Nanobody substitutions against an Aspergillus ABM domain-containing protein

The target is an ABM domain-containing protein from Aspergillus subgenus Circumdati, possibly a single domain of it. The site considered here spans a helical stretch, nearby strands and a loop, mostly in the C-terminal part of the chain. All structures and binding outcomes are computational predictions, not experimental measurements.

Target sequence: MYRSPWIDCMEENRFTMAPIHLIATLRPAAGKEQLLREVLRQTVDRVADIEIGCLTFLLTETRGDDVVVVFKVIERWLNLEALEQHHGRDWLQQMYQTFKDNELLDGTERIEHLTLIAGFVAR

Starting nanobody (VHH) sequence: QVQLVESGGGLVQAGGSLRLSCAASGRLFILQVIAWFRQAPGKEREFVAAVGRFGSTEYADSVKGRFTISRDNAKNTVFLQMNSLKPEDTAVYYCAASESSMLQGKPRDYDYWGQGTQVTVSS

Predicted complex (target, then binder):
Amino acid sequence: MYRSPWIDCMEENRFTMAPIHLIATLRPAAGKEQLLREVLRQTVDRVADIEIGCLTFLLTETRGDDVVVVFKVIERWLNLEALEQHHGRDWLQQMYQTFKDNELLDGTERIEHLTLIAGFVAR
Amino acid sequence: QVQLVESGGGLVQAGGSLRLSCAASGRLFILQVIAWFRQAPGKEREFVAAVGRFGSTEYADSVKGRFTISRDNAKNTVFLQMNSLKPEDTAVYYCAASESSMLQGKPRDYDYWGQGTQVTVSS
Repeated sequence: MYRSPWIDCMEENRFTMAPIHLIATLRPAAGKEQLLREVLRQTVDRVADIEIGCLTFLLTETRGDDVVVVFKVIERWLNLEALEQHHGRDWLQQMYQTFKDNELLDGTERIEHLTLIAGFVAR
Repeated sequence: QVQLVESGGGLVQAGGSLRLSCAASGRLFILQVIAWFRQAPGKEREFVAAVGRFGSTEYADSVKGRFTISRDNAKNTVFLQMNSLKPEDTAVYYCAASESSMLQGKPRDYDYWGQGTQVTVSS
């Protein structure tokens, strides 16, 4: 009996069935704050509409001193498969192309993968 | 963390071919983009090619049509096939990796780096 690579991948990912936590940080280029905010908000809407394996997807912003807004996207994914499906979405790749074509970022997107130690999501 | 090890460099005659390999180890699921950069003596490190996890690619203009980047996710290895080599391709070639899905061309956008492999093209 042939075992498909997908079946083997699922069995090998047993230790990664716990939710995956990450934060993405995006620094808008000068003068691109509103356009970047709008593009990111549209991505939030698509994740909410399409991706059942996304547990949390929060677009937030912080103010530094008096100079620059910074966007942080707080993400929780059901498992590695859900996150990999997210990364393969054509509209997500289109979002990244939009960042490049319109020079929306100062630098690149920074990703921090986090290990949950303690907490809760909702009461 | 992530480690990257390049191999396959060497001496080759102009018009010849070489295939470089970049083997990745460690927390591989966090790596989205793997790229090749090169640095000739007295010059800054320059972008050569990048490949995303799902097959998207980007090439520097100077290597388009001659170099092909590819990725074998099952073996956690990225290859750079270099054909029609010219003396100007002589450089130390570096593998780099990013947690962002953006196909970026600047060294500062890459989180992880290998030690480099020398490519020398003689006339």

Numbering is sequential along each chain and follows no antibody scheme. All substitutions are in the 123-residue binder, within its three binding loops, CDR1 to CDR3. The starting design cannot be placed reliably on the target.

Trial 1. Gln32 to Tyr in CDR1, with Glu99 to Trp and Met102 to Lys in CDR3, probably costs predicted affinity. The set adds two aromatic rings and makes CDR3 more positive, but the binding mode remains uncertain, so no contacts explain the loss. The starting design is retained.

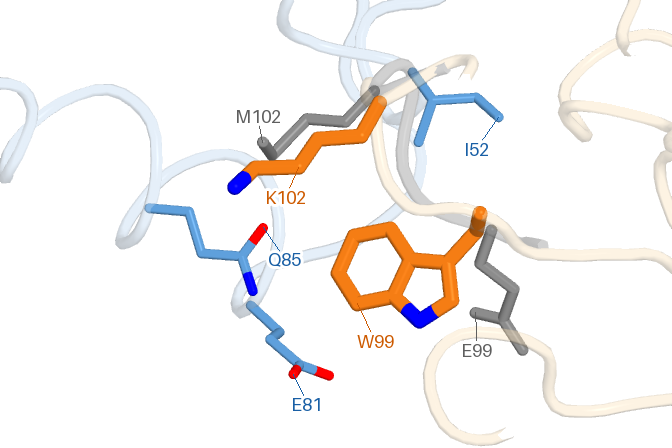
Glu99 to Trp and Met102 to Lys near target Ile52, Glu81 and Gln85, with the old binder overlaid on the new pose (old side chains gray, new ones orange, target residues blue). In every panel, a dashed line is a polar contact in that particular model; the discussion ignores those that don't recur across predictions.

Trial 2. In silico, the variant with Ile30 to Val and Gln32 to Pro in CDR1 and Leu103 to Trp in CDR3 declines in affinity relative to the starting design. Proline restricts the backbone and tryptophan adds bulk, but without a dependable complex neither can be blamed. The set is dropped.

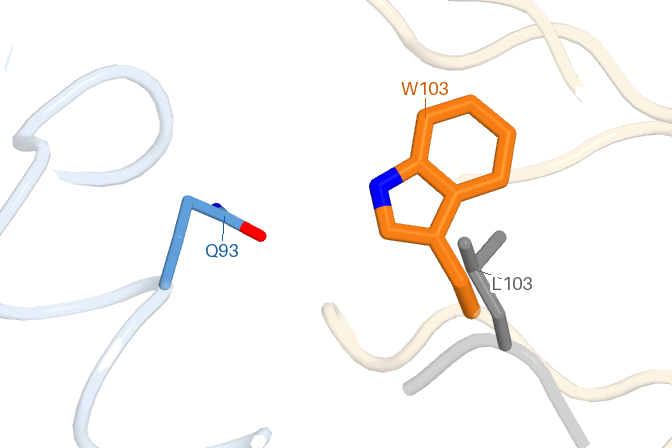
Leu103 to Trp, shown with target Gln93.

Trial 3. The set of Arg27 to Gly and Ile30 to Leu in CDR1, with Glu99 to Asp and Ser100 to Asn in CDR3, is predicted to underperform the starting design. Removing a positive charge alongside three fairly conservative exchanges leaves the placement unresolved, and none is kept.

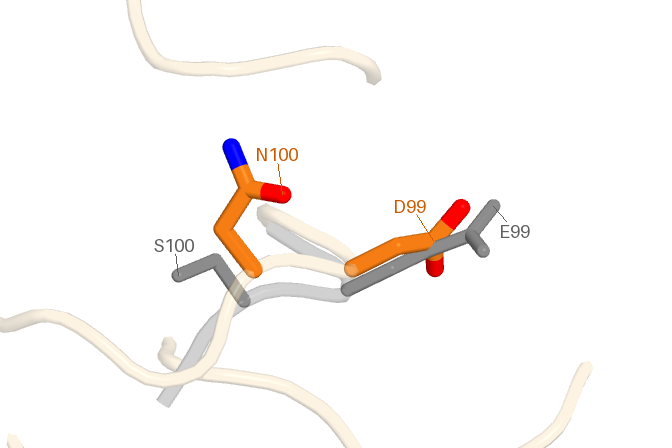
Ser100 to Asn and Glu99 to Asp, with the old binder overlaid on the new pose and no target residue close enough to draw.

Trial 4. For Ile30 to Ser and Gln32 to Tyr in CDR1, with Gly105 to Ser in CDR3, the prediction is that binding is down. Each adds a hydroxyl group, but the complex is too uncertain to identify hydrogen-bond partners. The starting design stands.

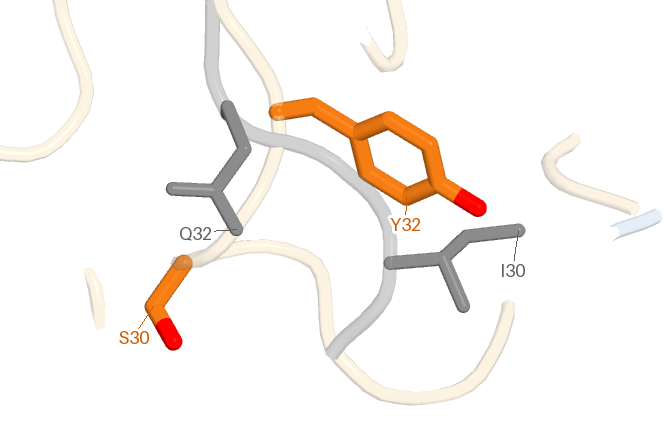
Gln32 to Tyr and Ile30 to Ser, with the old binder overlaid on the new pose and no target residue within drawing range.

Trial 5. If Ile30 to Val, Phe54 to Leu and Arg108 to Gln are applied, one in each CDR, binding is expected to go down. Two hydrophobic side chains shrink and a charge is removed, with no defined interface to account for the result. The set is discarded.

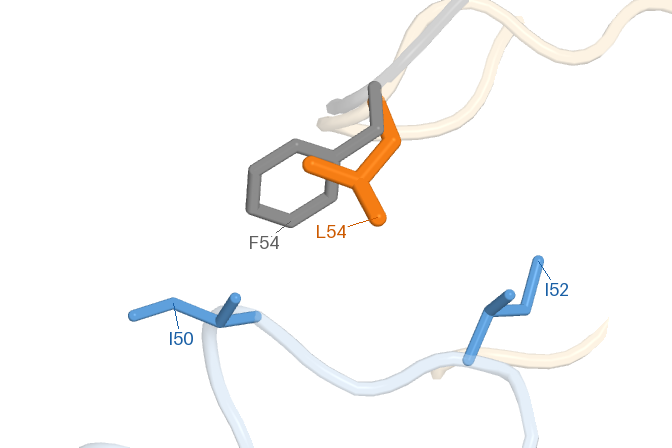
Phe54 to Leu near target Ile50 and Ile52, with the old binder overlaid on the new pose.

Trial 6. The Arg53 to Phe substitution in CDR2 hurts predicted binding. In this background, exchanging a flexible cation for an aromatic ring gives no settled binding mode, and the cause of the loss is unclear. Arg53 stays.

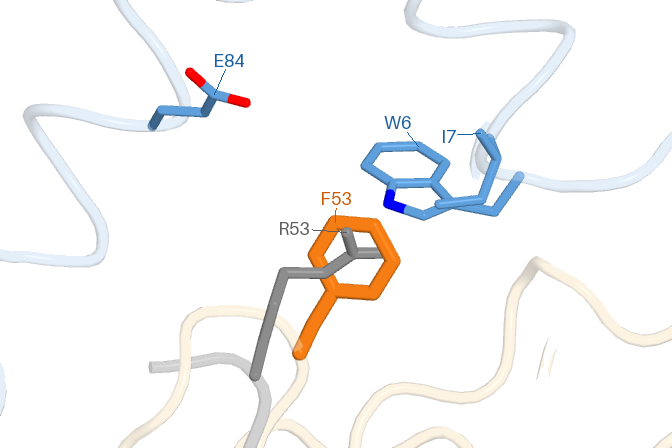
Arg53 to Phe, shown with target Trp6, Ile7 and Glu84.

Trial 7. Ile30 to Ser in CDR1 reads as a gain in predicted affinity and gives the best design so far. The nanobody now takes a defined position. Its Arg53 forms a salt bridge with target Glu84, its Arg53 and Gln32 hydrogen-bond to target His87, and its Phe29 rests against target Leu80 and His113. Ser30 itself makes no persistent contact, so the benefit may be indirect, perhaps because a small polar residue lets CDR1 settle. The same substitution appears in trial 4, where its companions apparently cancel the advantage.

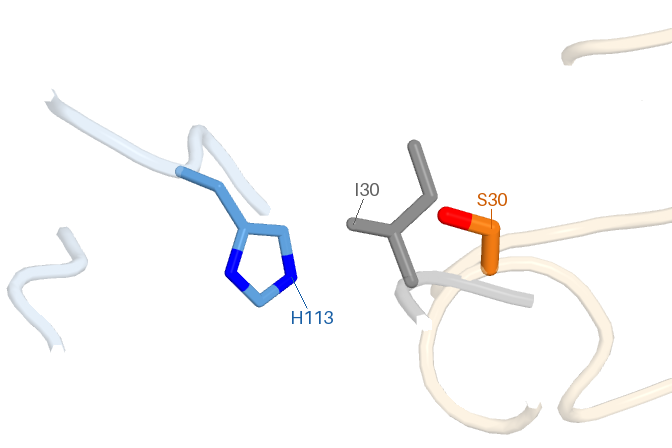
Ile30 to Ser, shown with target His113.

Trial 8. In silico, the variant with Arg53 to Ser and Phe54 to Trp in CDR2 and Glu99 to Asp in CDR3 improves in affinity over the best design so far, and replaces it. Ser53 gives up the salt bridge but keeps the hydrogen bond to target His87. Phe54 lies against target His87, Gly88 and Gln93, whereas the larger Trp54 meets Gln93 and Tyr96. Asp99 sits against target Ile111 and His113, which the longer glutamate only grazes.

The binder also shifts. Its Phe29 contacts and Gln32 hydrogen bond disappear, while its Leu28 reaches target His113 and its Ser30 hydrogen-bonds to target Glu84. Closer seating of CDR3 on the strand may contribute, but no substitution is isolated.

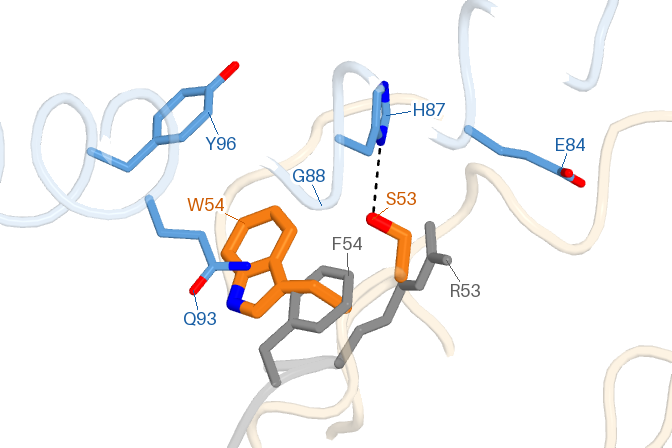
Phe54 to Trp and Arg53 to Ser, shown with target Glu84, His87, Gly88, Gln93 and Tyr96.

Trial 9. The set of Trp54 to Ala and Ser56 to Asn in CDR2, with Asp99 to Asn and Ser101 to Ala in CDR3, is predicted to outperform the best design so far and is carried forward. Ala54 keeps target Gln93 but releases Tyr96, and Asn56 brushes Gln93. Asn99 and Ala101 keep their predecessors' partners, target Ile111 and His113 for the first and Tyr96 for the second. Binder Ser53 gains packing with target His87, and binder Met102 with target Lys100. A large ring at position 54 is evidently dispensable. Lower polarity at 99 and 101 may make these positions cheaper to bury, although the four effects cannot be separated.

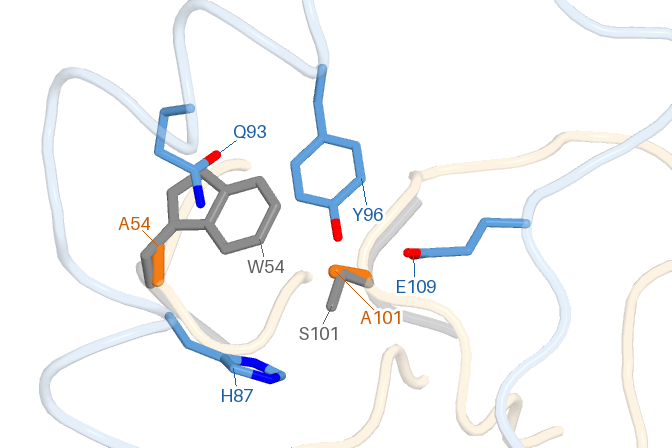
Trp54 to Ala and Ser101 to Ala, shown with target His87, Gln93, Tyr96 and Glu109.

Trial 10. For Gln32 to Gly, Ser53 to Phe and Gln104 to Gly, one in each CDR, computed binding is up, and all three are kept. Phe53 trades the serine's hydrogen bond for packing across target Glu84 and His87. Gly32 lightly touches His87, and Gly104 loses the glutamine's hydrogen bond and most of its contact with target Thr108. The binder moves again: its Phe29 takes over target His113 from Leu28 and also meets target Ile20, while its Ser30 leaves target Glu84 for Leu83. The ring may cover the helix better, with the glycines allowing the rearrangement. Since Phe53 is unfavorable in trial 6, any benefit from it probably depends on the surrounding sequence.

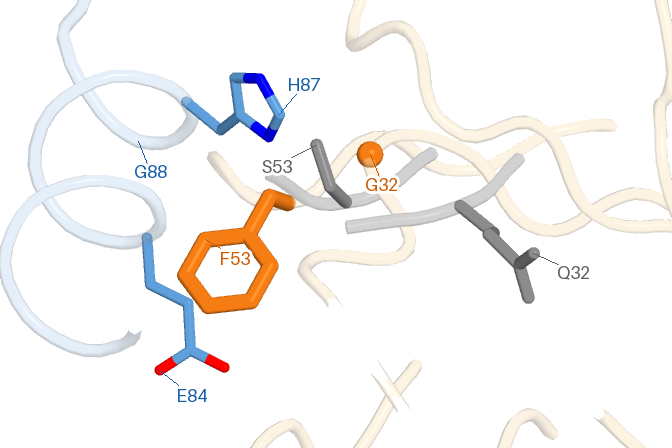
Ser53 to Phe and Gln32 to Gly, shown with target Glu84, His87 and Gly88.

Trial 11. If Ile34 to Met in CDR1 and Gly52 to Ala in CDR2 are applied, binding is expected to go up, and both are adopted. Neither residue at position 34 holds a target contact, and Ala52 only skims target Gln93. The contacts do little to explain the gain, which might arise from internal packing or a less flexible CDR2.

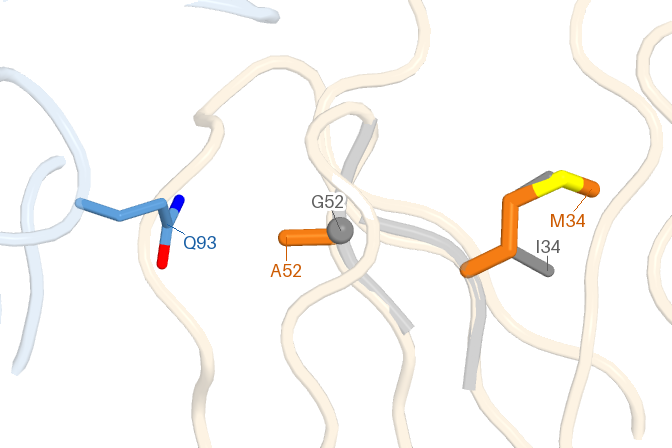
Gly52 to Ala and Ile34 to Met, shown with target Gln93.

Trial 12. Phe53 to Leu in CDR2 with Leu103 to Phe in CDR3 is roughly neutral for predicted binding, and the best design so far is unchanged. Leu53 covers the same target residues, Glu84 and His87, suggesting that aromaticity is not essential there. Phe103 loses the backbone hydrogen bond to target Lys100 and makes only glancing contacts with Gln93, Lys100 and Thr108. Binder Met102 also leaves Lys100. Opposing effects of the two substitutions cannot be excluded.

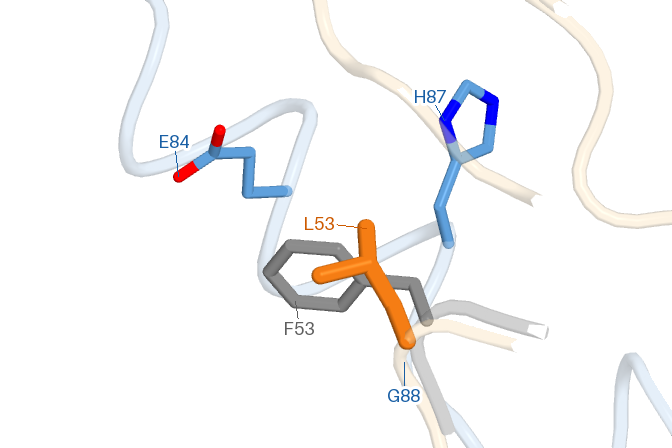
Phe53 to Leu, shown with target Glu84, His87 and Gly88.

Trial 13. Arg27 to Ile and Gly32 to Leu in CDR1, with Phe53 to Trp and Asn56 to Asp in CDR2, read as a large loss in predicted affinity and are rejected. The binder no longer docks in a reliable way. In the best design so far, Gly32 and Phe53 both adjoin target His87, so enlarging both may crowd the helix. Asp56 also puts a charge where asparagine lies against target Gln93, while Arg27 has no stable contact to lose. The responsible substitution is unknown.

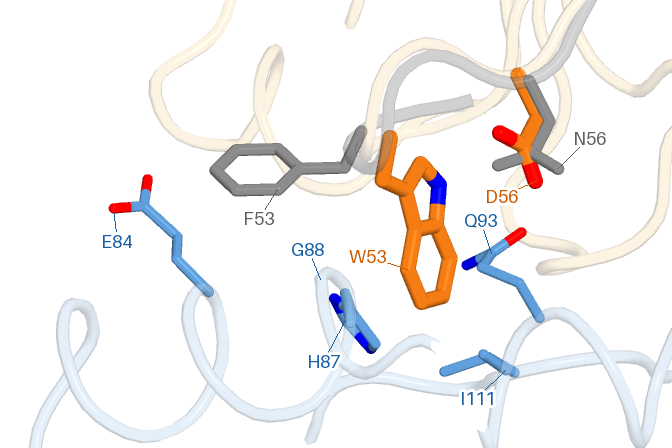
Phe53 to Trp and Asn56 to Asp, shown with target Glu84, His87, Gly88, Gln93 and Ile111.

Trial 14. In silico, the affinity of the Ser100 to Tyr variant declines sharply relative to the best design so far. This CDR3 serine hydrogen-bonds to target Glu109 and fits against Glu109 and Ile111. With tyrosine, the defined binding mode is lost altogether. Both side chains carry a hydroxyl, so the likely problem is a ring too large for the space, holding its hydroxyl too far out. Ser100 is retained.

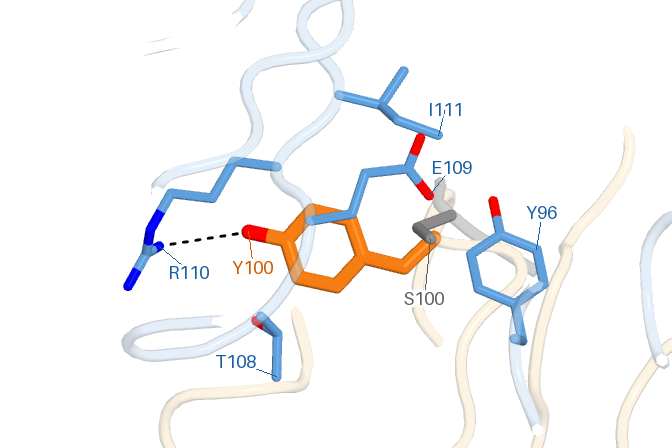
Ser100 to Tyr, shown with target Tyr96, Thr108, Glu109, Arg110 and Ile111.

Trial 15. The pair Leu28 to Ile in CDR1 and Ala101 to Leu in CDR3 is predicted to underperform the best design so far by a wide margin, and is dropped. Position 28 keeps its marginal contact with target Leu80. Leu101 still meets target His87 and Tyr96 and adds Leu92, but loses the backbone hydrogen bond to Gln93. Binder Ala54 gains contact with Gln93, whereas binder Met102 loses target Phe99 and Lys100. Extra bulk at 101 plausibly displaces CDR3 at a cost the new contacts cannot repay.

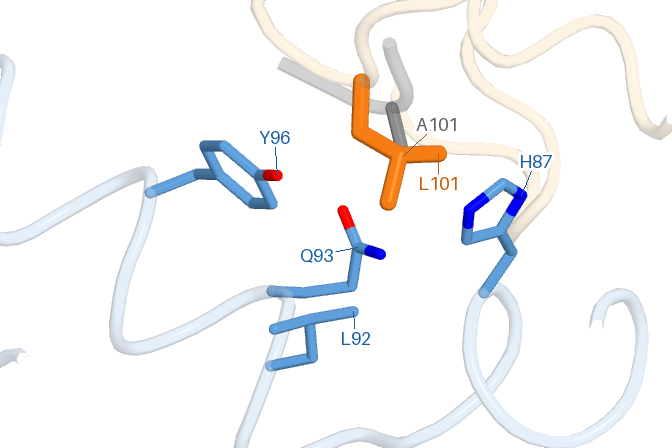
Ala101 to Leu, shown with target His87, Leu92, Gln93 and Tyr96.

Trial 16. For Arg27 to Leu and Leu28 to Thr in CDR1, modelled binding is essentially flat, and neither is adopted. Position 27 has no lasting target contact in either form, and Thr28 only grazes target Ile20 and Leu80. Tolerance of changes in both charge and polarity fits a location at the edge of the interface.

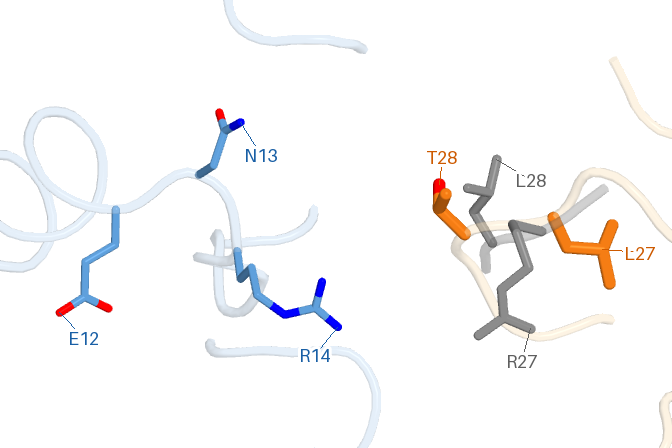
Leu28 to Thr and Arg27 to Leu, shown with target Glu12, Asn13 and Arg14.

Trial 17. If Leu28 to Thr in CDR1, Ala52 to Gly and Phe53 to Arg in CDR2, and Ala101 to Ser in CDR3 are applied, binding is expected to fall steeply. Arg53 forms a salt bridge with target Glu84 but leaves His87. Ser101 hydrogen-bonds to target Tyr96 in place of packing against it, and loses the backbone bond to Gln93. Positions 28 and 52 lose their faint contacts, binder Ser30 releases target Leu83 and His87, and binder Ala54 releases target Gly88. Even with another salt bridge, from binder Arg108 to target Asp106, the polar gains apparently cannot replace a close fit on the helices. No single cause is isolated, and the set is discarded.

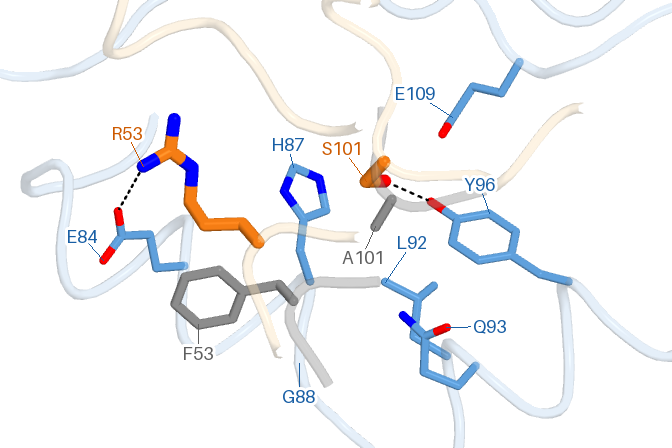
Ala101 to Ser and Phe53 to Arg, shown with target residues including Glu84, His87, Gln93 and Tyr96.

The best design overall comes from trial 11 and is predicted to bind far better than the start. It carries Ile30 to Ser, Gln32 to Gly, Ile34 to Met, Gly52 to Ala, Arg53 to Phe, Phe54 to Ala, Ser56 to Asn, Glu99 to Asn, Ser101 to Ala and Gln104 to Gly, and its interface is modelled with confidence.

Final sequence: QVQLVESGGGLVQAGGSLRLSCAASGRLFSLGVMAWFRQAPGKEREFVAAVAFAGNTEYADSVKGRFTISRDNAKNTVFLQMNSLKPEDTAVYYCAASNSAMLGGKPRDYDYWGQGTQVTVSS

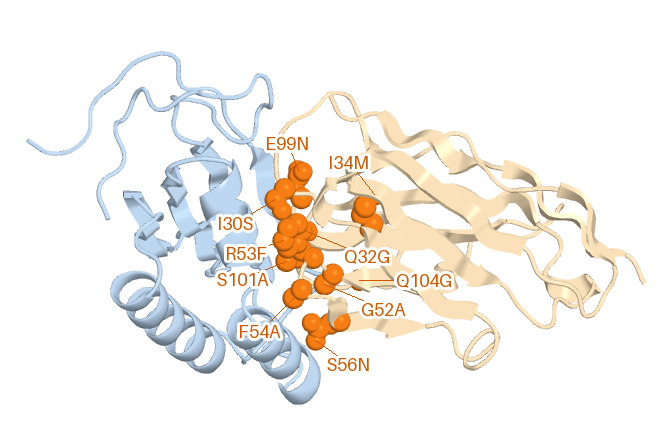
The final complex, with the target pale blue, the binder pale orange and side chains that differ from the start as orange spheres.

Against this target, the predictions favor a CDR3 that fits closely between the helices, loop and strand. Binder Asn99 lies on target Ile111 and His113 and hydrogen-bonds to the Ile111 backbone. Position 100 suits a small hydrogen-bond donor, serine, facing target Glu109, and position 101 a small nonpolar residue, alanine, against target His87 and Tyr96. The long, flexible binder Met102 spans target Tyr96, Phe99, Lys100, Leu105, Thr108 and Glu109, although it is never varied alone. The binder backbone at 101 and 103 bonds to target Gln93 and Lys100, respectively. Two unvaried binder residues add polar links, Glu58 to target Lys100 and Asp109 to target Thr108.

Around target His87, the predictions favor a hydrophobic residue at binder position 53, phenylalanine or possibly leucine, among small neighbors at 30, 32, 52 and 54, with Ser30 supplying a hydrogen bond. On either side, binder Phe29 covers target Ile20 and His113, and binder Asn56 meets target Gln93. Binder positions 27 and 28 appear tolerant. The predictions disfavor a bulky residue at 100 and, on the evidence of combined substitutions, added bulk at 101, enlarging 32 and 53 together, and exchanging close packing on the helices for salt bridges.